# An antibody Fv against Group-specific protein, round by round

The target is Group-specific protein. Its binding site combines helix, loop and strand surfaces, with aromatic side chains lying among charged and polar ones.

Target sequence: MLKVQIDETEFQRLCRDRIADLVKEVEAELVFWDSAELKKRTCMSWNTIQELFFFDPRFPKRKIGSKWYFPARETRRFLEQWLIEQPML

The binder is an antibody Fv with a heavy chain (HC) and a light chain (LC).

Starting design: VH: QVQLVQSGAEVKKPGSSVKVSCKASGYTFTSYFISWVRQAPGQGLEYLGYIDPDDDMINYNEKFKGRVTITADKSTSTAYMELSSLRSEDTAVYYCARFLEERGVFTGLDVWGQGTMVTVSS VL: DVVMTQSPLSLPVTLGQPASISCRSSQSLLYGYIDNALNWFQQRPGQSPRRLIYKVSDRDSGVPDRFSGSGSGTDFTLKISRVEAEDVGVYYCMQQRHLPRTFGQGTKLEIK

Computed backbone of the complex, before any changes:
Amino acid sequence: MLKVQIDETEFQRLCRDRIADLVKEVEAELVFWDSAELKKRTCMSWNTIQELFFFDPRFPKRKIGSKWYFPARETRRFLEQWLIEQPML
Amino acid sequence: QVQLVQSGAEVKKPGSSVKVSCKASGYTFTSYFISWVRQAPGQGLEYLGYIDPDDDMINYNEKFKGRVTITADKSTSTAYMELSSLRSEDTAVYYCARFLEERGVFTGLDVWGQGTMVTVSS
Amino acid sequence: DVVMTQSPLSLPVTLGQPASISCRSSQSLLYGYIDNALNWFQQRPGQSPRRLIYKVSDRDSGVPDRFSGSGSGTDFTLKISRVEAEDVGVYYCMQQRHLPRTFGQGTKLEIK
């Protein structure tokens, strides 16, 4: 089971907690993230990322060789804007 | 010339499985996602799912999750769709089609295979 | 699932006259402010679908300029400025904003 159904309150809480963690890592900042790093920093499965924003044209992504890479600063900015656009409770 | 060539028509009994192949040529196979779409006789189009042939990403329509398996073989530039536990309502033409991510934009289903008729009857 | 509703479902048109097909989605197809998740396909009798329009309004390679797409959000339109005999077939819109990707029910274009 299941599912892409995420409790809206719990989703917003998880995103806020994860964004705060990402800010604390600024001094050890990676230049770009791979898919494993993106999942870690968002607390999302790959299926959830596909459902929610992977195909969003504003989401900065590049395929280099056989792997997807995501520029760290631009991805943080996108995620912050994307989160604002999600329904609030 | 860019082509997706599918395996031939199949007749299956209820409860069995079918595996349809989709061989790509004329482009770099790993640069495009492969989607599967079906069309029951006289009906519209229904999306089954997609695969990135570079092995990082697969998605299935939840309606078919548990019965559909989408795979790709980079060495032969061939994608596969397998549908199990077949029912009469699975009778349809099954299409593969590719799509590309380019500069943050996905351009959907630009090239389609010729279709594979799958008939499920006792 | 996001429902895509096409209108009309049957469209008889006199040769040389314009045709217009509407496609409405049950949910917004916007990514923030960006409207690029609607595609149009043509399926001629006995053939596979062929992409006509992607990103709402961009014509695919080899598609005549008499085909145009427009719209935003939930309401989209495919127009043919002058229908030719070769335009006979079924036209489908498809959204790619939401998973699963879904098609409209199709509009059958015929020459009267």

Structures and outcomes here are computed rather than measured, so read every effect on binding as a prediction. Numbering runs sequentially along each chain, without an antibody numbering scheme. Binder residues are marked HC or LC, and unmarked residues belong to the target.

At the start, HC Tyr50, HC Met57 and HC Phe106 cover the Phe54–Phe55 patch. HC Phe33 and HC Glu101 rest against Trp68, while CDR-L1 lies along the loop from Phe55 to Arg58. Each round mutates the best design so far, the incumbent, and is compared with it.

## The rim: CDR-H2 and the loops near Pro57

HC Asp54 forms a salt bridge with Lys63 and rests against Ser66, while LC Gly32 grazes Arg58 and Glu85. What follows from HC p.Asp54Ser together with LC p.Gly32Ser?

Predicted affinity is about the same, and the incumbent stays. HC Ser54 hydrogen-bonds to Lys63 and still meets Ser66, LC Ser32 hydrogen-bonds to Glu85, and HC Asp55 settles against Trp68. These contacts may offset the lost salt bridge.

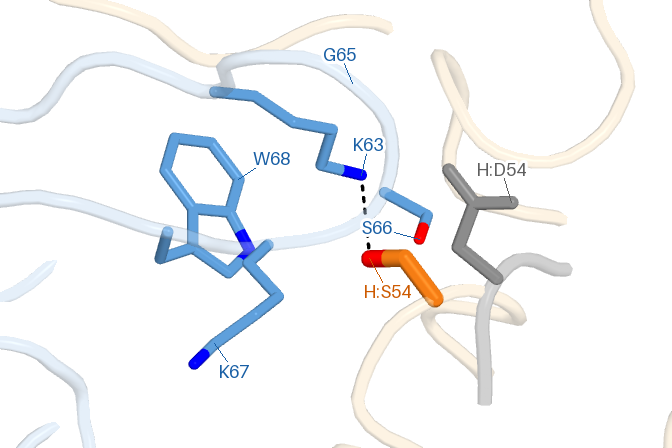
HC p.Asp54Ser beside Lys63, Ser66 and Trp68, with the old side chain gray, the new one orange and target residues blue. Dashes in these pictures mark polar contacts in a single prediction; the discussion ignores those that don't recur across predictions.

HC Asp56 makes only glancing contact with Trp46. How does a hydrophobic replacement, HC p.Asp56Leu, fare?

It is predicted to be tolerated, with no advantage, and is not kept. The leucine finds no stable partner, although HC Phe33 gains contact with Phe55. A nonpolar side chain probably adds little unless it is buried against something.

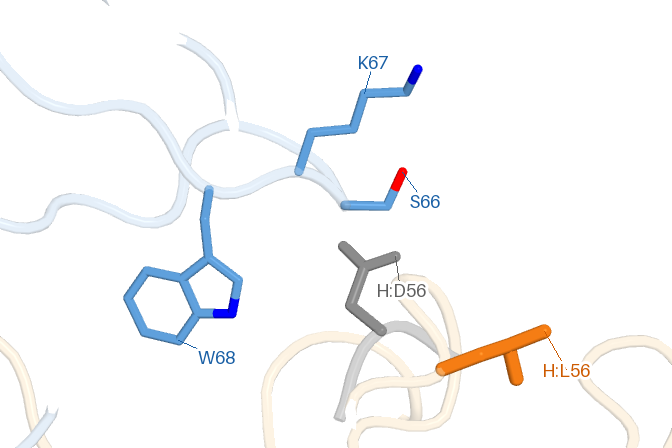
HC p.Asp56Leu, shown with Ser66, Lys67 and Trp68.

What if the same aspartate, at the edge of Trp46, becomes a polar ring through HC p.Asp56His?

Predicted binding is essentially unchanged, so the incumbent remains. Histidine also makes no lasting target contact. Similar results for acidic, aliphatic and aromatic side chains suggest that this position contributes little.

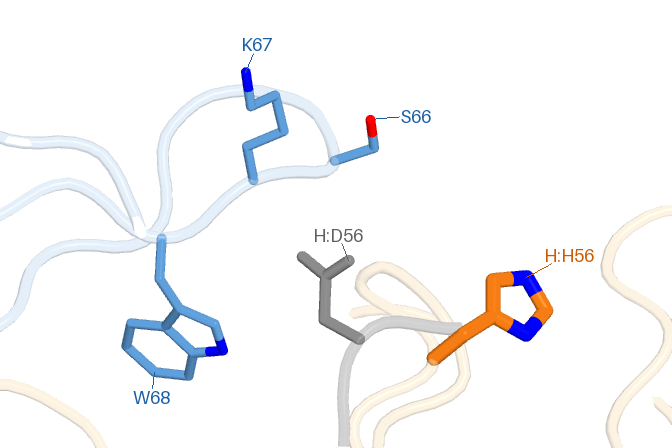
HC p.Asp56His, shown with Ser66, Lys67 and Trp68.

HC Gly104 brushes Asp56, Pro57 and Lys61, and LC Ile34 lies against Pro57 and Arg58. What is the effect of HC p.Gly104Gln with LC p.Ile34Gly?

This variant is expected to be a weaker binder and is set aside. Its placement on the target is too uncertain to read contacts from. Removing the isoleucine may cost nonpolar packing, or glutamine may crowd CDR-H3, but the round cannot separate these effects.

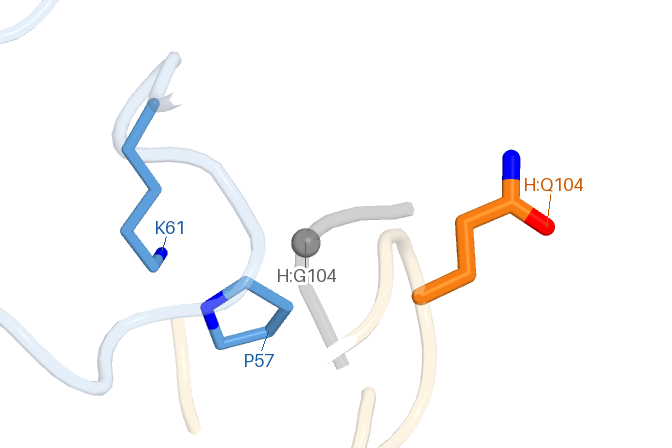
HC p.Gly104Gln overlaid on the incumbent's pose, with Pro57 and Lys61.

LC Gly32 lies just within reach of Arg58 and Glu85. What does LC p.Gly32Ser do alone?

Predicted affinity falls, and the glycine stays. No reliable pose emerges, so contacts cannot explain the result. The same mutation is tolerated alongside HC p.Asp54Ser, which suggests that its cost is offset there or depends on context.

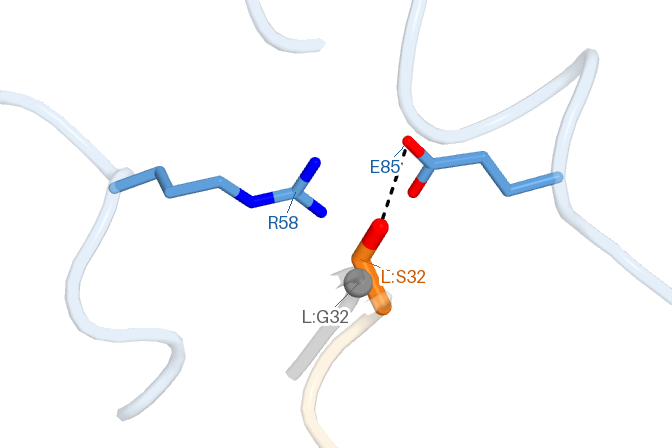
LC p.Gly32Ser, shown with Arg58 and Glu85.

LC Asn36 has marginal contact with Pro57. How does the complex respond to LC p.Asn36Tyr?

The mutation is predicted to destabilize it severely and is dropped. The model gives no dependable binding arrangement. One possibility is that the large ring does not fit and displaces CDR-L1.

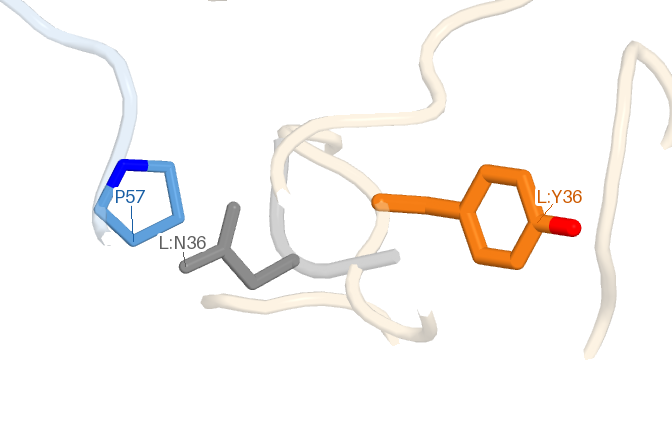
LC p.Asn36Tyr, shown with Pro57.

With HC Asp54 against Lys63 and Ser66, and LC Asn36 skimming Pro57, what comes of HC p.Asp54Asn plus LC p.Asn36Pro?

The pair is predicted to be tolerated but does not displace the incumbent. HC Asn54 rests on Ser66 and hydrogen-bonds to its backbone, while LC Pro36 has no persistent target contact. HC Ser31 gains a hydrogen bond to the Gly65 backbone, and HC Phe33 reaches Phe54 and Phe55. Neither the HC Asp54 charge nor the LC Asn36 amide appears indispensable.

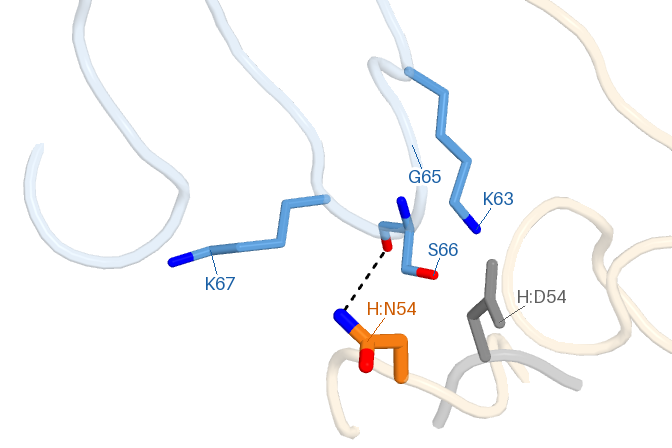
HC p.Asp54Asn, shown with Lys63, Gly65, Ser66 and Lys67.

## The face formed by Phe55, Lys63 and Trp68

HC Phe33 leans on Trp68, while HC Asp52 hydrogen-bonds to that tryptophan and forms a salt bridge with Lys63. What happens with HC p.Phe33Leu and HC p.Asp52Tyr?

Predicted affinity rises sharply, and this variant becomes the incumbent. HC Leu33 sits against Phe55, and HC Tyr52 against Lys63 and Trp68. HC Val105 gains contact with Pro57, while the HC Ile58 backbone loses its hydrogen bond to Gln50. Tyrosine plausibly suits the flat indole and the lysine's hydrocarbon stem, and the smaller leucine may make room for it. The credit belongs to the pair, since neither mutation is tested alone.

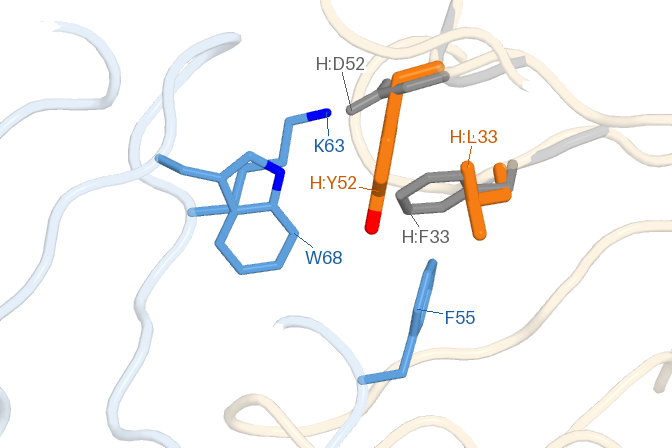
HC p.Asp52Tyr and HC p.Phe33Leu, shown with Phe55, Lys63 and Trp68.

In this incumbent, HC Ser31 grazes Lys63 and HC Glu101 lies against Trp68. What do HC p.Ser31Ile and HC p.Glu101Leu do together?

They are predicted to be very damaging and are not kept. HC Ile31 finds no steady partner, HC Leu101 still meets Trp68, and HC Asp55 gains a hydrogen bond to Trp68. These contacts do not explain so large a loss, though nonpolar side chains may be poorly suited to the lysines nearby.

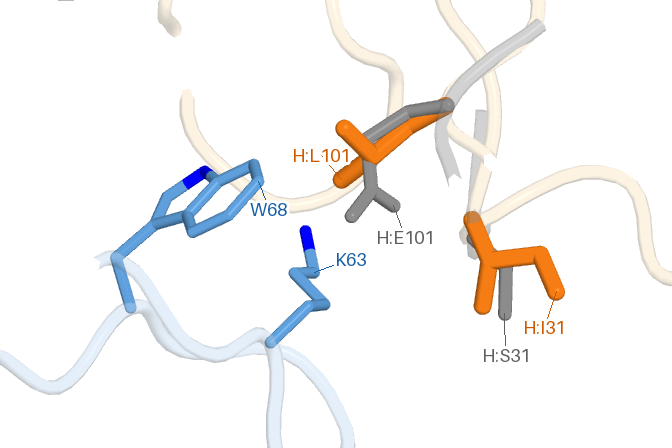
HC p.Glu101Leu and HC p.Ser31Ile, shown with Lys63 and Trp68.

HC Tyr52 covers Lys63 and Trp68, and LC Tyr31 spans Phe55, Asp56 and Pro57. What results when both become amides, through HC p.Tyr52Gln and LC p.Tyr31Asn?

The variant is expected to be a much weaker binder, and both tyrosines stay. It cannot be placed reliably on the target. Losing broad aromatic surfaces is a likely cause, although each ring's share is unknown.

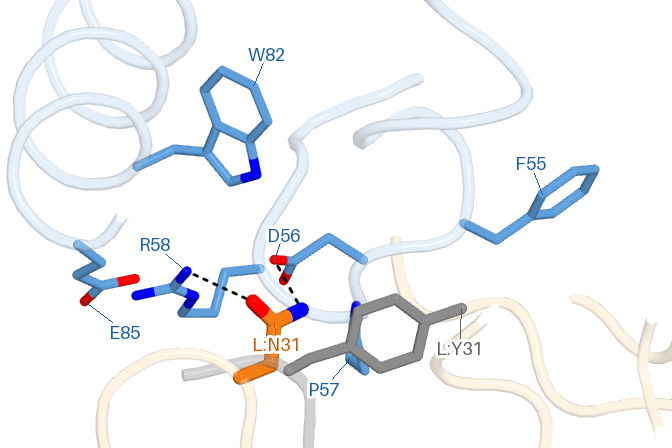
LC p.Tyr31Asn, shown with Phe55, Asp56, Pro57 and Arg58.

HC Ser31 only brushes Lys63, as HC Arg103 does Lys61. Where does a round combining HC p.Ser31Asn and HC p.Arg103Gly lead?

Predicted affinity holds roughly level, leaving the incumbent in place. HC Asn31 lightly touches Lys63 and Gly65, and HC Gly103 makes no sustained contact. Both original side chains seem peripheral.

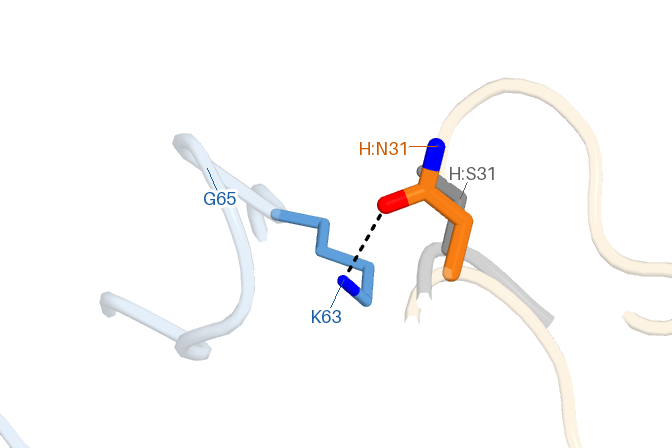
HC p.Ser31Asn, shown with Lys63 and Gly65.

HC Leu33 meets Phe55, and HC Phe106 nestles among Phe54, Phe55, Lys61 and Trp68. How do HC p.Leu33Ser and HC p.Phe106Tyr affect the complex?

They are predicted to destabilize it greatly and are discarded. HC Ser33 loses touch with the target, and HC Tyr106 retains only Phe55 and Lys61. Elsewhere in CDR-H3, HC Glu101 leaves Trp68, HC Val105 leaves Pro57, and HC Gly104 loses a backbone hydrogen bond to Lys61. New contacts from HC Tyr52 to Phe55 and HC Asp55 to Trp68 apparently cannot compensate. Either added hydroxyl may be unwelcome in this nonpolar patch, and serine also fills less space.

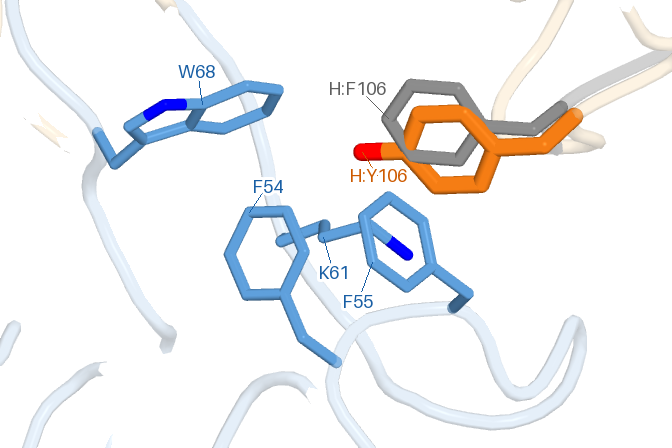
HC p.Phe106Tyr, shown with Phe54, Phe55, Lys61 and Trp68.

## The Ser66 loop and its flanking strands

HC Asp54 now rests on Ser66 and hydrogen-bonds to it. What does removing the side chain with HC p.Asp54Gly do?

The mutation is predicted to be advantageous and is carried forward in a new incumbent. HC Gly54 merely skims Ser66 and Lys67, so its own contacts do not explain the gain. Glycine may let CDR-H2 turn more comfortably against the target loop. The earlier serine and asparagine variants have a different background and partner mutations, so they are not direct comparisons.

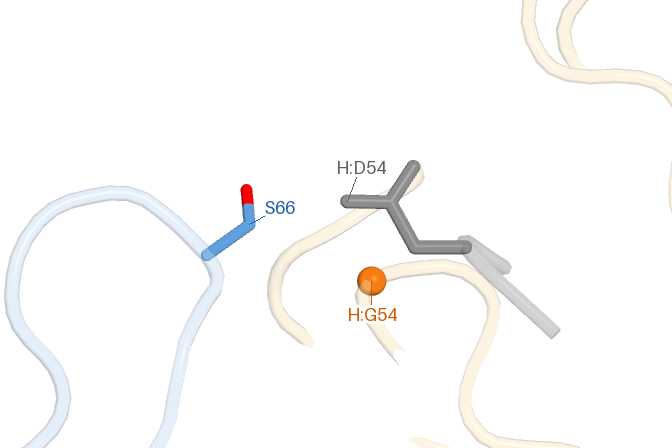
HC p.Asp54Gly, shown with Ser66.

HC Tyr52 now lies against Ser66 and Trp68 and hydrogen-bonds to the Ser66 backbone, while the HC Gly104 backbone bonds to Lys61. What follows from HC p.Tyr52Ile with HC p.Gly104Arg?

Predicted affinity falls steeply, and the incumbent stands. HC Ile52 contacts Phe54 and Trp68, but HC Arg104 has no stable partner. HC Glu101 loses a salt bridge to Lys63, and hydrogen bonds from HC Thr30 to Ser66 and HC Ser31 to Lys63 disappear. Instead, the backbones of HC Thr30 and HC Pro53 bond to Lys63, and that of HC Asp55 to Ser66. Isoleucine may shift this polar network, or arginine may be repelled by Lys61.

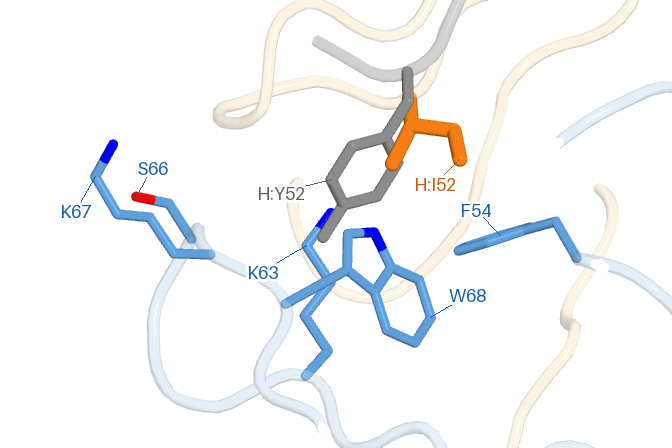
HC p.Tyr52Ile, shown with Phe54, Lys63, Ser66 and Trp68.

HC Glu101 pairs with the charge of Lys63 and leans on Trp68. What is the effect of HC p.Glu101Leu alone?

It is predicted to be highly damaging, so the glutamate stays. No trustworthy pose is available, but leucine cannot form the salt bridge. The earlier variant containing this mutation also fares badly, against an incumbent without that bridge, so the acid may suit the lysine-rich surroundings more generally.

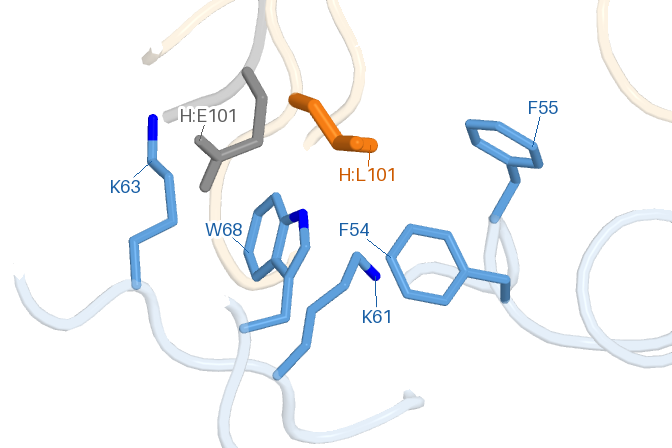
HC p.Glu101Leu, shown with Phe54, Phe55, Lys61, Lys63 and Trp68.

## The whole interface

The best design of the series carries HC p.Phe33Leu, HC p.Asp52Tyr and HC p.Asp54Gly. It is expected to be a much stronger binder than the start, and its interface is modelled with moderate confidence.

Final design: VH: QVQLVQSGAEVKKPGSSVKVSCKASGYTFTSYLISWVRQAPGQGLEYLGYIYPGDDMINYNEKFKGRVTITADKSTSTAYMELSSLRSEDTAVYYCARFLEERGVFTGLDVWGQGTMVTVSS VL: DVVMTQSPLSLPVTLGQPASISCRSSQSLLYGYIDNALNWFQQRPGQSPRRLIYKVSDRDSGVPDRFSGSGSGTDFTLKISRVEAEDVGVYYCMQQRHLPRTFGQGTKLEIK

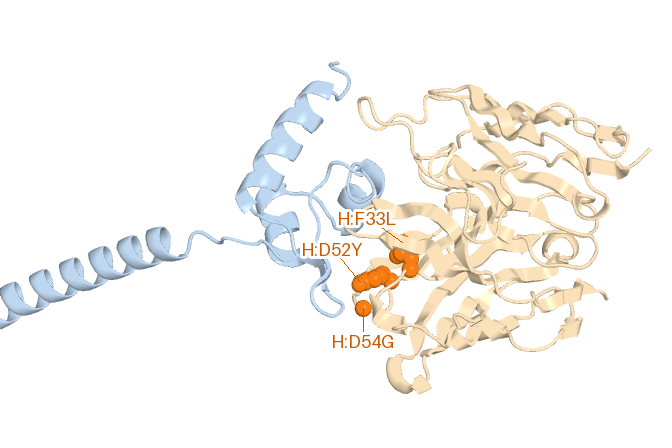
The final complex, with the target pale blue, the binder pale orange and side chains that differ from the start as orange spheres.

The predictions favor nonpolar coverage of the Phe54–Phe55 patch by HC Leu33 and HC Phe106, with HC Tyr52 against Trp68, and LC Tyr31 and LC Ile34 around Pro57. These preferences all rest on paired mutations. HC Tyr50, HC Met57 and LC Leu99 cover the area around Gln50, but their alternatives are untested.

Single mutations support an acid, HC Glu101, beside Lys63 and a minimal residue, HC Gly54, by Ser66. The predictions also favor keeping HC Gly104 and LC Gly32, while the changes tried at HC Asp56 offer nothing. They argue against a bulky ring in place of LC Asn36, a hydrophobic replacement for HC Glu101, and smaller or more polar side chains where the binder meets the target's aromatic rings.